User: The target is a TIR domain-containing protein from Bacteroidaceae.

Target sequence: MNIFVSYTTKDSEVTLHRLNEISIKLRQIGYVYIDIIHNNSQDKQKRVFEELDNSDVIILIISNNVYNSKWVIKEIERAYKQFTPIVPFTINEIINSKTETLYIKIHSLSEKYKQINHVLSIE

Starting minibinder: PSDEEFEKFLDTFEDPDERAMAKVLMFFLKARFAERGNPNWPEKILKFLKKLKKIFKEWAKKKKK

Backbone model:
């Protein structure tokens, strides 16, 4: 399972240290891409979109300003156009959950997201 | 509806997972309507959230039966 993590560093709680903890936790479940940790390319924007386009799920880190980030909005919009599930979590929900519980919840929310798109046709 | 009123309506979703998902979809729609310049976007988003809540309640009933 390829996991793309969407976040904003506009919020002080979303730090490199916390994102590293999230990466360690999620690597127990699948392949993880977090831009501030994993993007060493010369064309960083191209790398982000390539990893997003190859992802099976977008994990959106909920913080006070995440919805005020134009970059996060672009990632959400691109994932929507490609029918990639977007599932929200707080930092503590990821770090404090047992791995098996987190895996089950990610899959459950991904299926619920797909069902919403099928029923409501939000386009 | 103000941001506070939207948050208050989101609190009426009983399942925390459904509430979080509704917020993601609400925010995506806010961004799309702002891009298109739709003057009635707050009411359209509220209407969408009301439909979504109804759908979630119907799914919960099916799981029980």
């Amino acid at each position: 399972m390829n996991i793309f993590v969407s976040y904003t560093t506009k919020d002080s709680e979303v730090t490199l240290h916390r994102l590293n903890e999230i990466s360690i936790k999620l690597r127990q479940i699948g392949y993880v891409y977090i831009d501030i940790i994993h993007n060493n390319s010369q064309d960083k924007q191209k790398r982000v979109f390539e990893e997003l386009d190859n992802s099976d799920v977008i994990i959106l880190i909920i913080s006070n300003n995440v919805y005020n980030s134009k970059w996060v909005i672009k990632e959400i919009e691109r994932a929507y156009k490609q029918f990639t599930p977007i599932v929200p979590f707080t930092i503590n929900e990821i770090i404090n959950s047992k791995t098996e519980t987190l895996y089950i919840k990610i899959h459950s929310l991904s299926e619920k997201y797909k069902q919403i798109n099928h029923v409501l046709s939000i386009e | 509806p103000s941001d506070e009123e939207f948050e208050k309506f989101l609190d009426t979703f009983e399942d925390p997972d459904e509430r979080a998902m509704a917020k993601v979809l609400m925010f995506f729609l806010k961004a799309r309507f702002a891009e298109r310049g739709n003057p009635n976007w707050p009411e359209k988003i509220l209407k969408f959230l009301k439909k979504l809540k109804k759908i979630f309640k119907e799914w919960a009933k099916k799981k029980k039966k």

Nothing here is measured: the structures and all effects on binding are a model's predictions.

The first design swaps D to R at position 17, M to N at position 21 and F to L at position 28, all in the binder's second helix. What happens?

Model: D17 forms a salt bridge with target K105, M21 rests on target L109 and Y113, and F28 lies against target I76, E77 and Y80. The combination is predicted to be severely damaging, and no reliable pose emerges. Arginine may repel K105 and asparagine may suit its greasy surroundings poorly, but neither can be singled out.

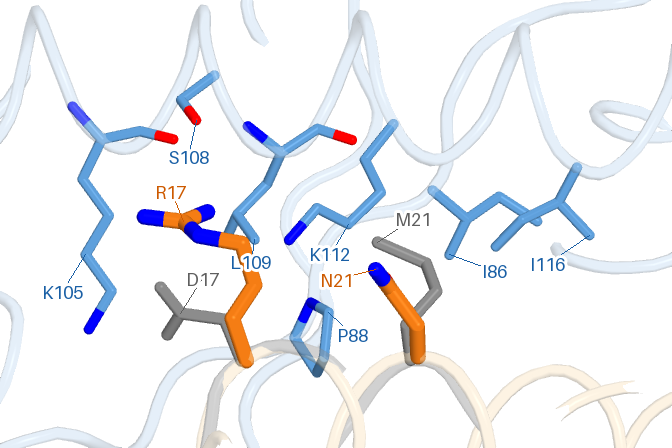
D to R at position 17 and M to N at position 21, overlaid on the starting pose near target K105 and L109, with old side chains gray, new ones orange and target residues blue. Only one of the repeated predictions is pictured each time, with dashes for its possible hydrogen bonds; the text follows the consensus of the predictions, so the two can differ.

User: What about D to E at position 17, with I to L at position 55 in the third helix?

Model: D17 pairs with target K105, and I55 touches target V119. These swaps are predicted to be tolerated, leaving the starting design as the incumbent. E17 keeps the salt bridge and reaches target L109, while L55 adds target I116 and L120. Binder E18 loses its bridge to target K112, perhaps offsetting the extra packing.

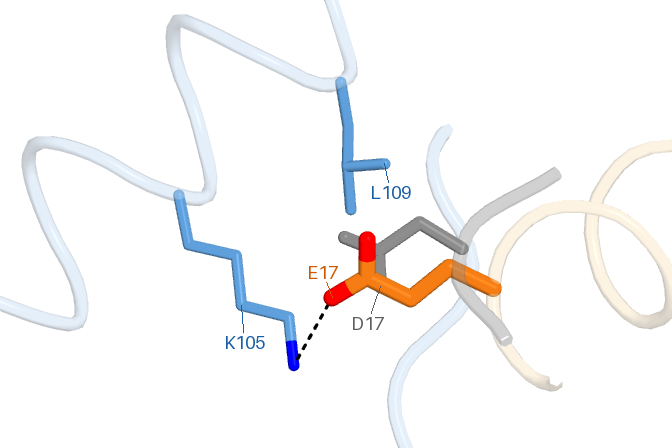
D to E at position 17, with target K105 and L109.

User: And M to S at position 21 alone?

Model: M21 sits against target L109 and Y113. Serine is predicted to be tolerated, and the incumbent stays. It only grazes target I86, P88, L109 and I116, but binder V24 and L25 pick up target I76 and Y80, which may compensate.

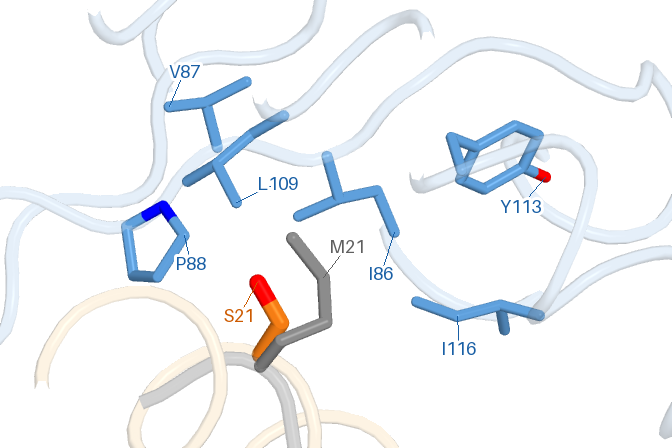
M to S at position 21, near target P88, L109 and Y113.

User: Suppose M to S at position 21 comes with I to L at position 55 and W to M at position 59?

Model: M21 meets target L109 and Y113, I55 meets V119, and W59 covers Q115 and I116. Again the design is predicted to be tolerated, without displacing the incumbent. S21 brushes target I86 and P88, L55 shifts to I116, and M59 lies along K112 and Q115. The large tryptophan ring seems dispensable.

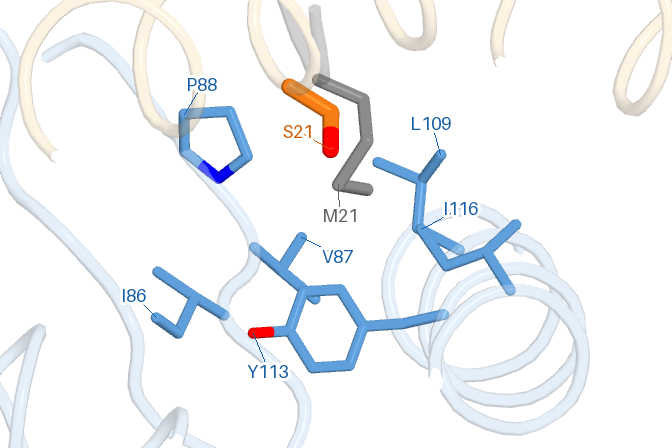
M to S at position 21, beside target I86, P88 and L109.

User: How about K to E at position 23, L to I at position 52 and W to M at position 59?

Model: K23 leans on target Y67, L52 on I116 and L120, and W59 on Q115 and I116. This set is predicted to be advantageous and becomes the incumbent. E23 keeps target Y67, I52 keeps I116, and M59 contacts K112 and Q115. Flexible methionine may fit well along those long side chains, though the contacts do not clearly explain the gain.

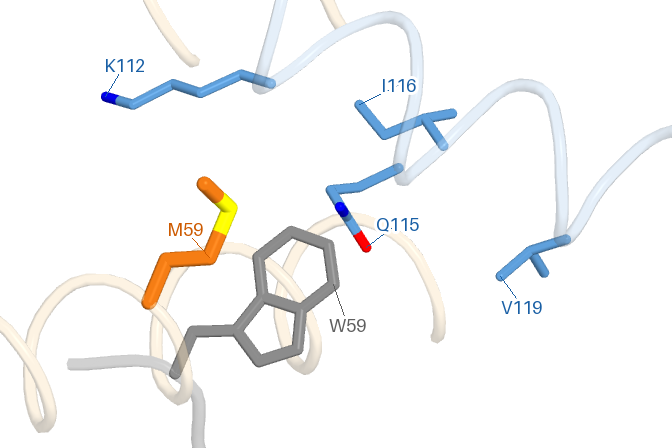
W to M at position 59, with target K112, Q115 and I116.

User: What follows from E to M at position 23 and I to T at position 55?

Model: E23 touches target Y67, and I55 touches target V119. The pair is predicted to be tolerated and is not carried forward. M23 still meets Y67, while T55 turns to target Q115. Packing on that tyrosine apparently needs no particular charge.

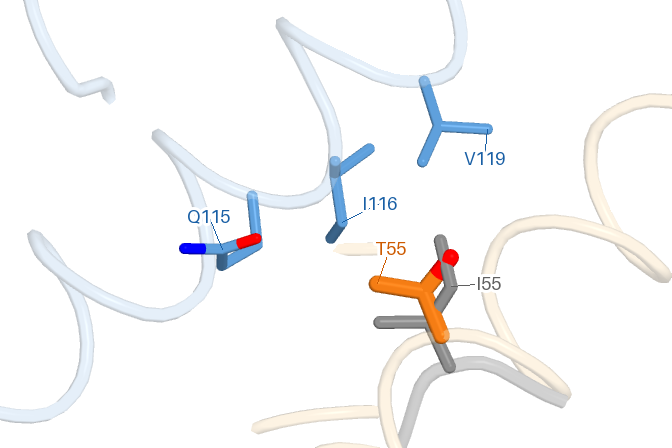
I to T at position 55, near target Q115, I116 and V119.

User: And M to S at position 21 with F to Y at position 28?

Model: In the incumbent, M21 nestles among target P88, L109, K112, Y113 and I116, and F28 meets I76, E77 and Y80. The swaps are predicted to be tolerated, so nothing is adopted. S21 makes only glancing contact, whereas Y28 keeps the same partners, presumably because the ring is preserved.

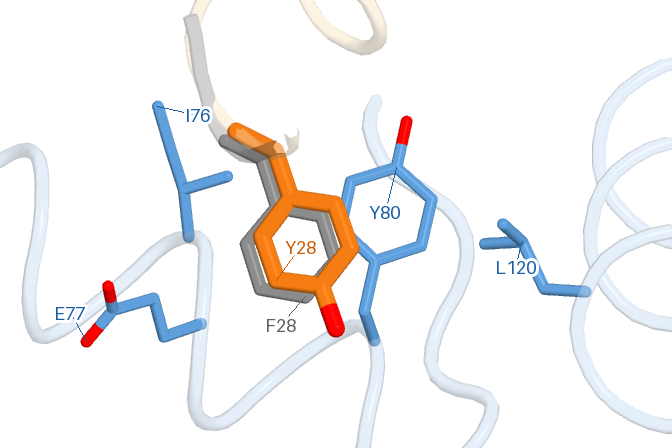
F to Y at position 28, with target I76, E77 and Y80.

User: What do V to I at position 24 and F to K at position 48 do?

Model: V24 sits against target L60, Y67 and P88, and F48 against L120 and E123. Together the swaps are predicted to be advantageous, giving a new incumbent. I24 also reaches target I86 and forms a backbone hydrogen bond to Y67. K48 lies on target V119 and hydrogen bonds to the backbone of V119 and S121. A fuller hydrophobic pocket could help, as could lysine engaging carbonyls at the end of the target helix.

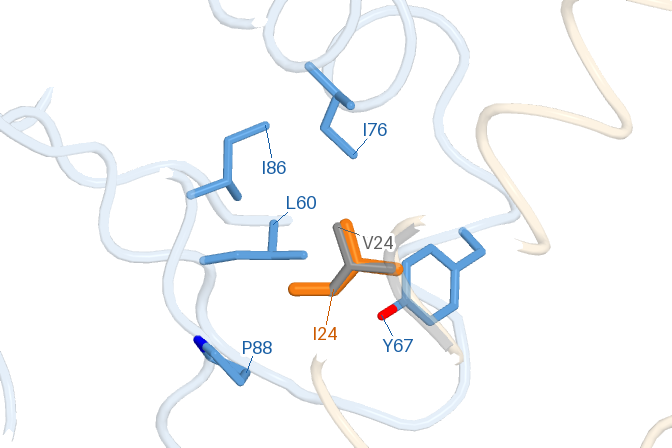
V to I at position 24, among target L60, Y67, I86 and P88.

User: How does a design with E to Q at position 18 and M to Q at position 59 fare?

Model: E18 forms a salt bridge with target K112, and M59 rests on K112 and Q115. This one is predicted to be damaging, and the incumbent holds. Q18 has no lasting partner, and Q59 hydrogen bonds to Q115 but leaves K112. Letting go of that lysine from both sides is a plausible cause.

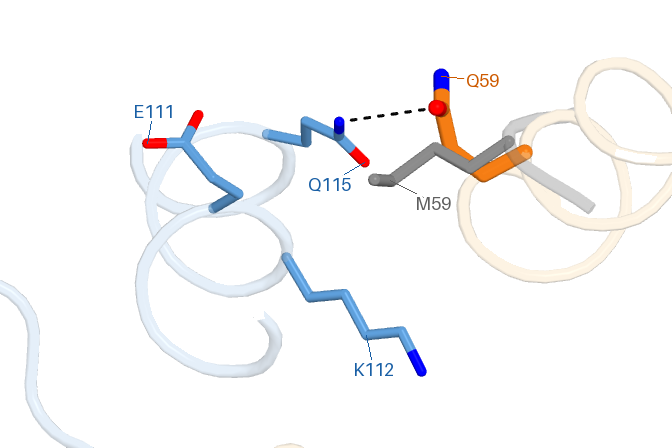
M to Q at position 59, near target E111, K112 and Q115.

User: What about F to Y at position 27 and F to Q at position 28?

Model: F27 contacts target Y67, and F28 contacts I76, E77, Y80 and L120. The changes are predicted to be tolerated, but are not kept. Y27 adds target I73. Q28 stays against I76 and Y80 and hydrogen bonds to target Y113 and the I76 backbone, so polar bonds may substitute for the ring.

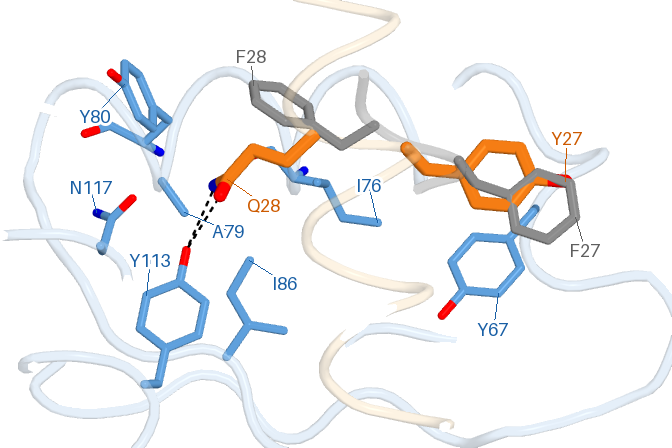
F to Y at position 27 and F to Q at position 28, with target Y67, I76, Y80 and Y113.

User: And M to K at position 21?

Model: M21 occupies the patch formed by target P88, L109, K112, Y113 and I116. Lysine is predicted to be severely damaging, with no dependable pose, and is discarded. Since small, neutral serine can pass here, the likely problem is a positive charge pushed into a greasy site beside K112.

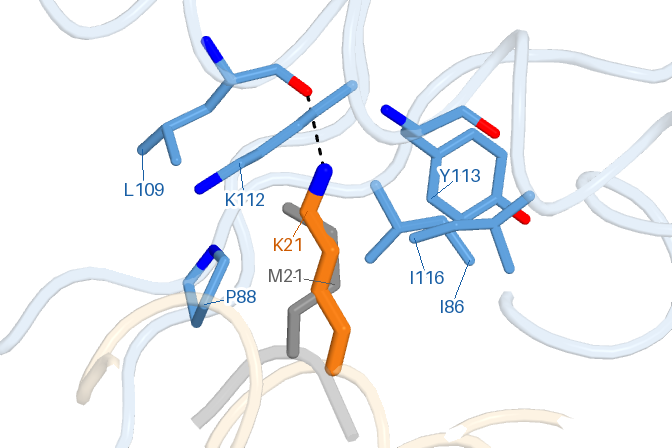
M to K at position 21, near target P88, L109, K112 and Y113.

User: What comes of A to G at position 31, I to V at position 55 and M to K at position 59?

Model: A31 skims target I73, I55 lies on Q115 and I116, and M59 on K112 and Q115. The trio is predicted to be damaging, so the incumbent remains. G31 loses contact, V55 only brushes target Q115 and V119, and K59 keeps just Q115. Glycine may loosen the helix, valine packs less, and lysine may repel K112; their shares cannot be separated.

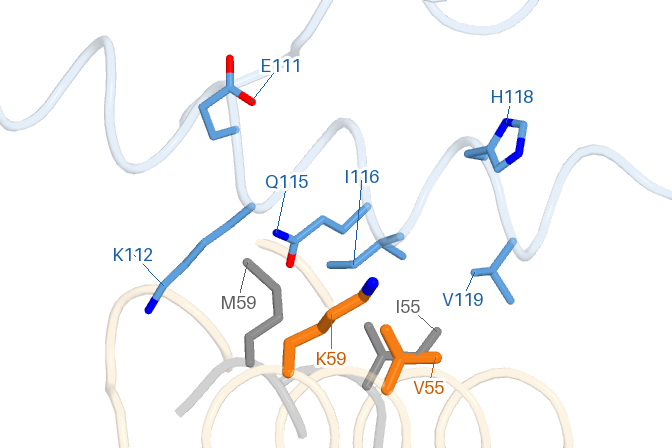
I to V at position 55 and M to K at position 59, with target K112, Q115 and V119.

User: What about R to H at position 36?

Model: R36, late in the second helix, touches target I122. Histidine is predicted to be tolerated, though not adopted. It has no steady partner, suggesting that this peripheral contact matters little.

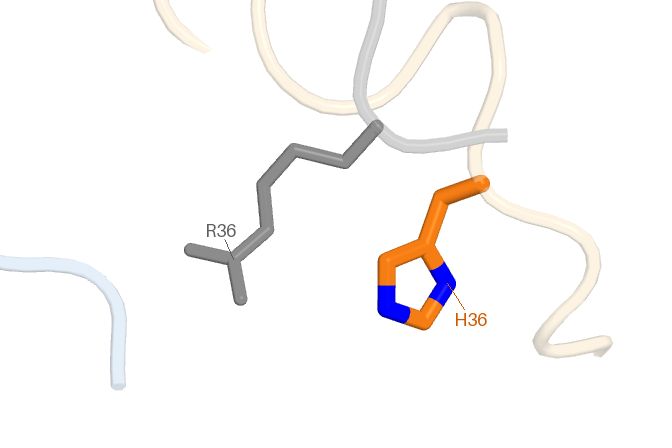
R to H at position 36, with the old binder overlaid on the new pose and no target residue near enough to draw.

User: And L to A at position 25?

Model: L25, in the second helix, presses on target I116 and L120. The swap is predicted to be advantageous, and this design becomes the incumbent. A25 scarcely reaches L120, binder M21 loses target I116, and binder I24 loses its hydrogen bond to target Y67. The contacts do not explain the gain; alanine may relieve crowding or steady the helix.

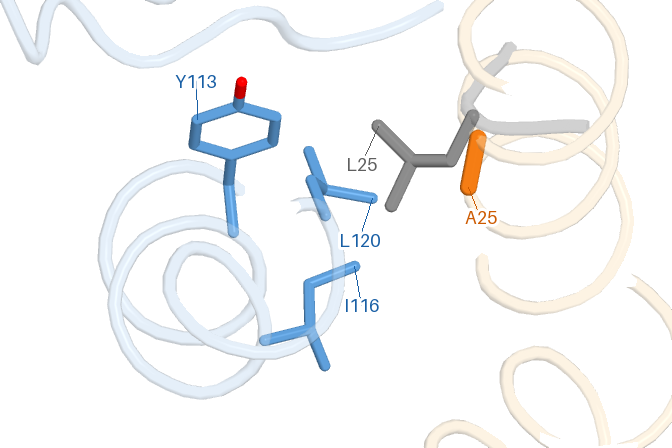
L to A at position 25, near target Y113, I116 and L120.

User: How about F to V at position 6 and F to Y at position 28?

Model: F6, in the first helix, has no steady target contact, while F28 meets target I76, E77, Y80 and L120. The pair is predicted to be advantageous and takes over as incumbent. V6 stays off the interface and Y28 keeps the same partners, while binder I24 gains target Y80 and binder A31 gains target E77. The helix may seat more snugly, but tyrosine brought no gain in its earlier pairing and cannot take sole credit.

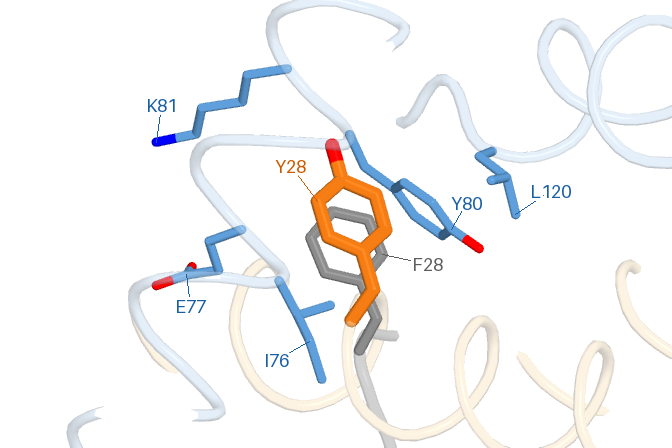
F to Y at position 28, with target I76, E77, Y80 and L120.

User: What happens with M to S at position 21, I to V at position 24 and I to T at position 45?

Model: M21 contacts target P88, L109, K112 and Y113, and I24 contacts L60, Y67, I76, Y80, I86 and P88. I45, in the third helix, has no stable target partner. This design is predicted to be severely damaging and is dropped. S21 grazes P88 and L109, V24 loses Y67 and Y80, and T45 remains off the interface. S21 and V24 coexisted without penalty when position 25 was leucine, so shrinking all three may remove too much packing. Threonine could also weaken the binder's fold.

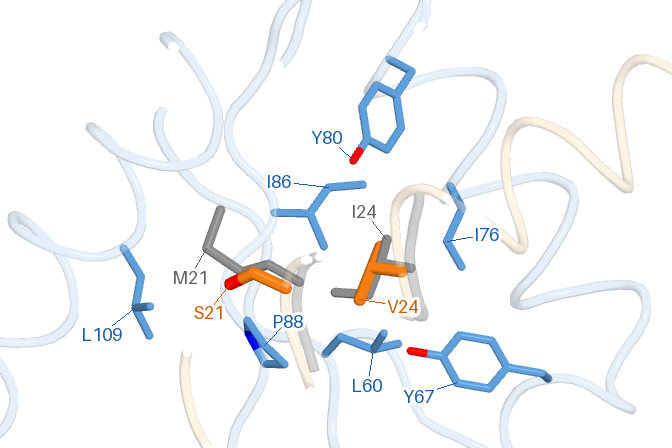
I to V at position 24 and M to S at position 21, with target Y67, Y80, P88 and L109.

User: Which design is best overall, and what does this target want?

Model: The best carries V6, E23, I24, A25, Y28, K48, I52 and M59. It is predicted to be far better than the start, with a confidently modelled interface.

Final sequence: PSDEEVEKFLDTFEDPDERAMAEIAMFYLKARFAERGNPNWPEKILKKLKKIKKIFKEMAKKKKK

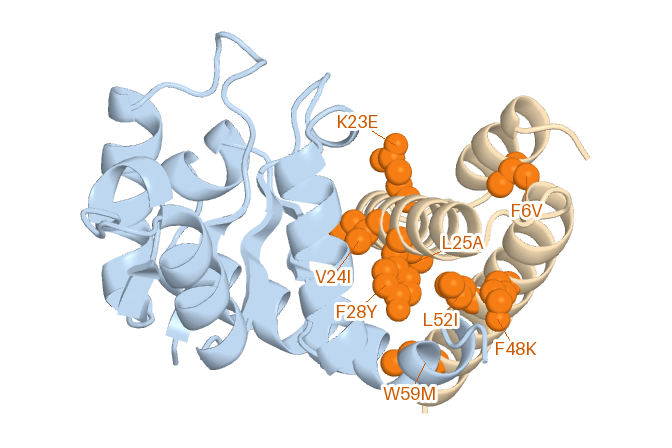
The final complex, with the target pale blue, the binder pale orange and side chains that differ from the start as orange spheres.

The predictions favor a hydrophobic center on the binder's second helix: isoleucine at 24 against target L60, Y67, I86 and P88, methionine at 21 against L109 and Y113, and small alanine at 25. Aromatic rings at 27 and 28 cover target Y67, I73, I76 and Y80, although glutamine can serve at 28. Acidic residues at 17 and 18 pair with target K105 and K112.

On the third helix, the favored design has lysine at 48 bonding to the backbone of target V119 and S121, hydrophobic side chains at 52, 55 and 56 along I116, and methionine at 59 beside K112. Positions 23 and 36 appear permissive.

The clearest thing to avoid is lysine at 21. With less certainty, since these swaps came in groups, the predictions also discourage positive charge at 17 or 59, giving up the contacts with target K112, glycine at 31, and shrinking 21 and 24 once 25 is small.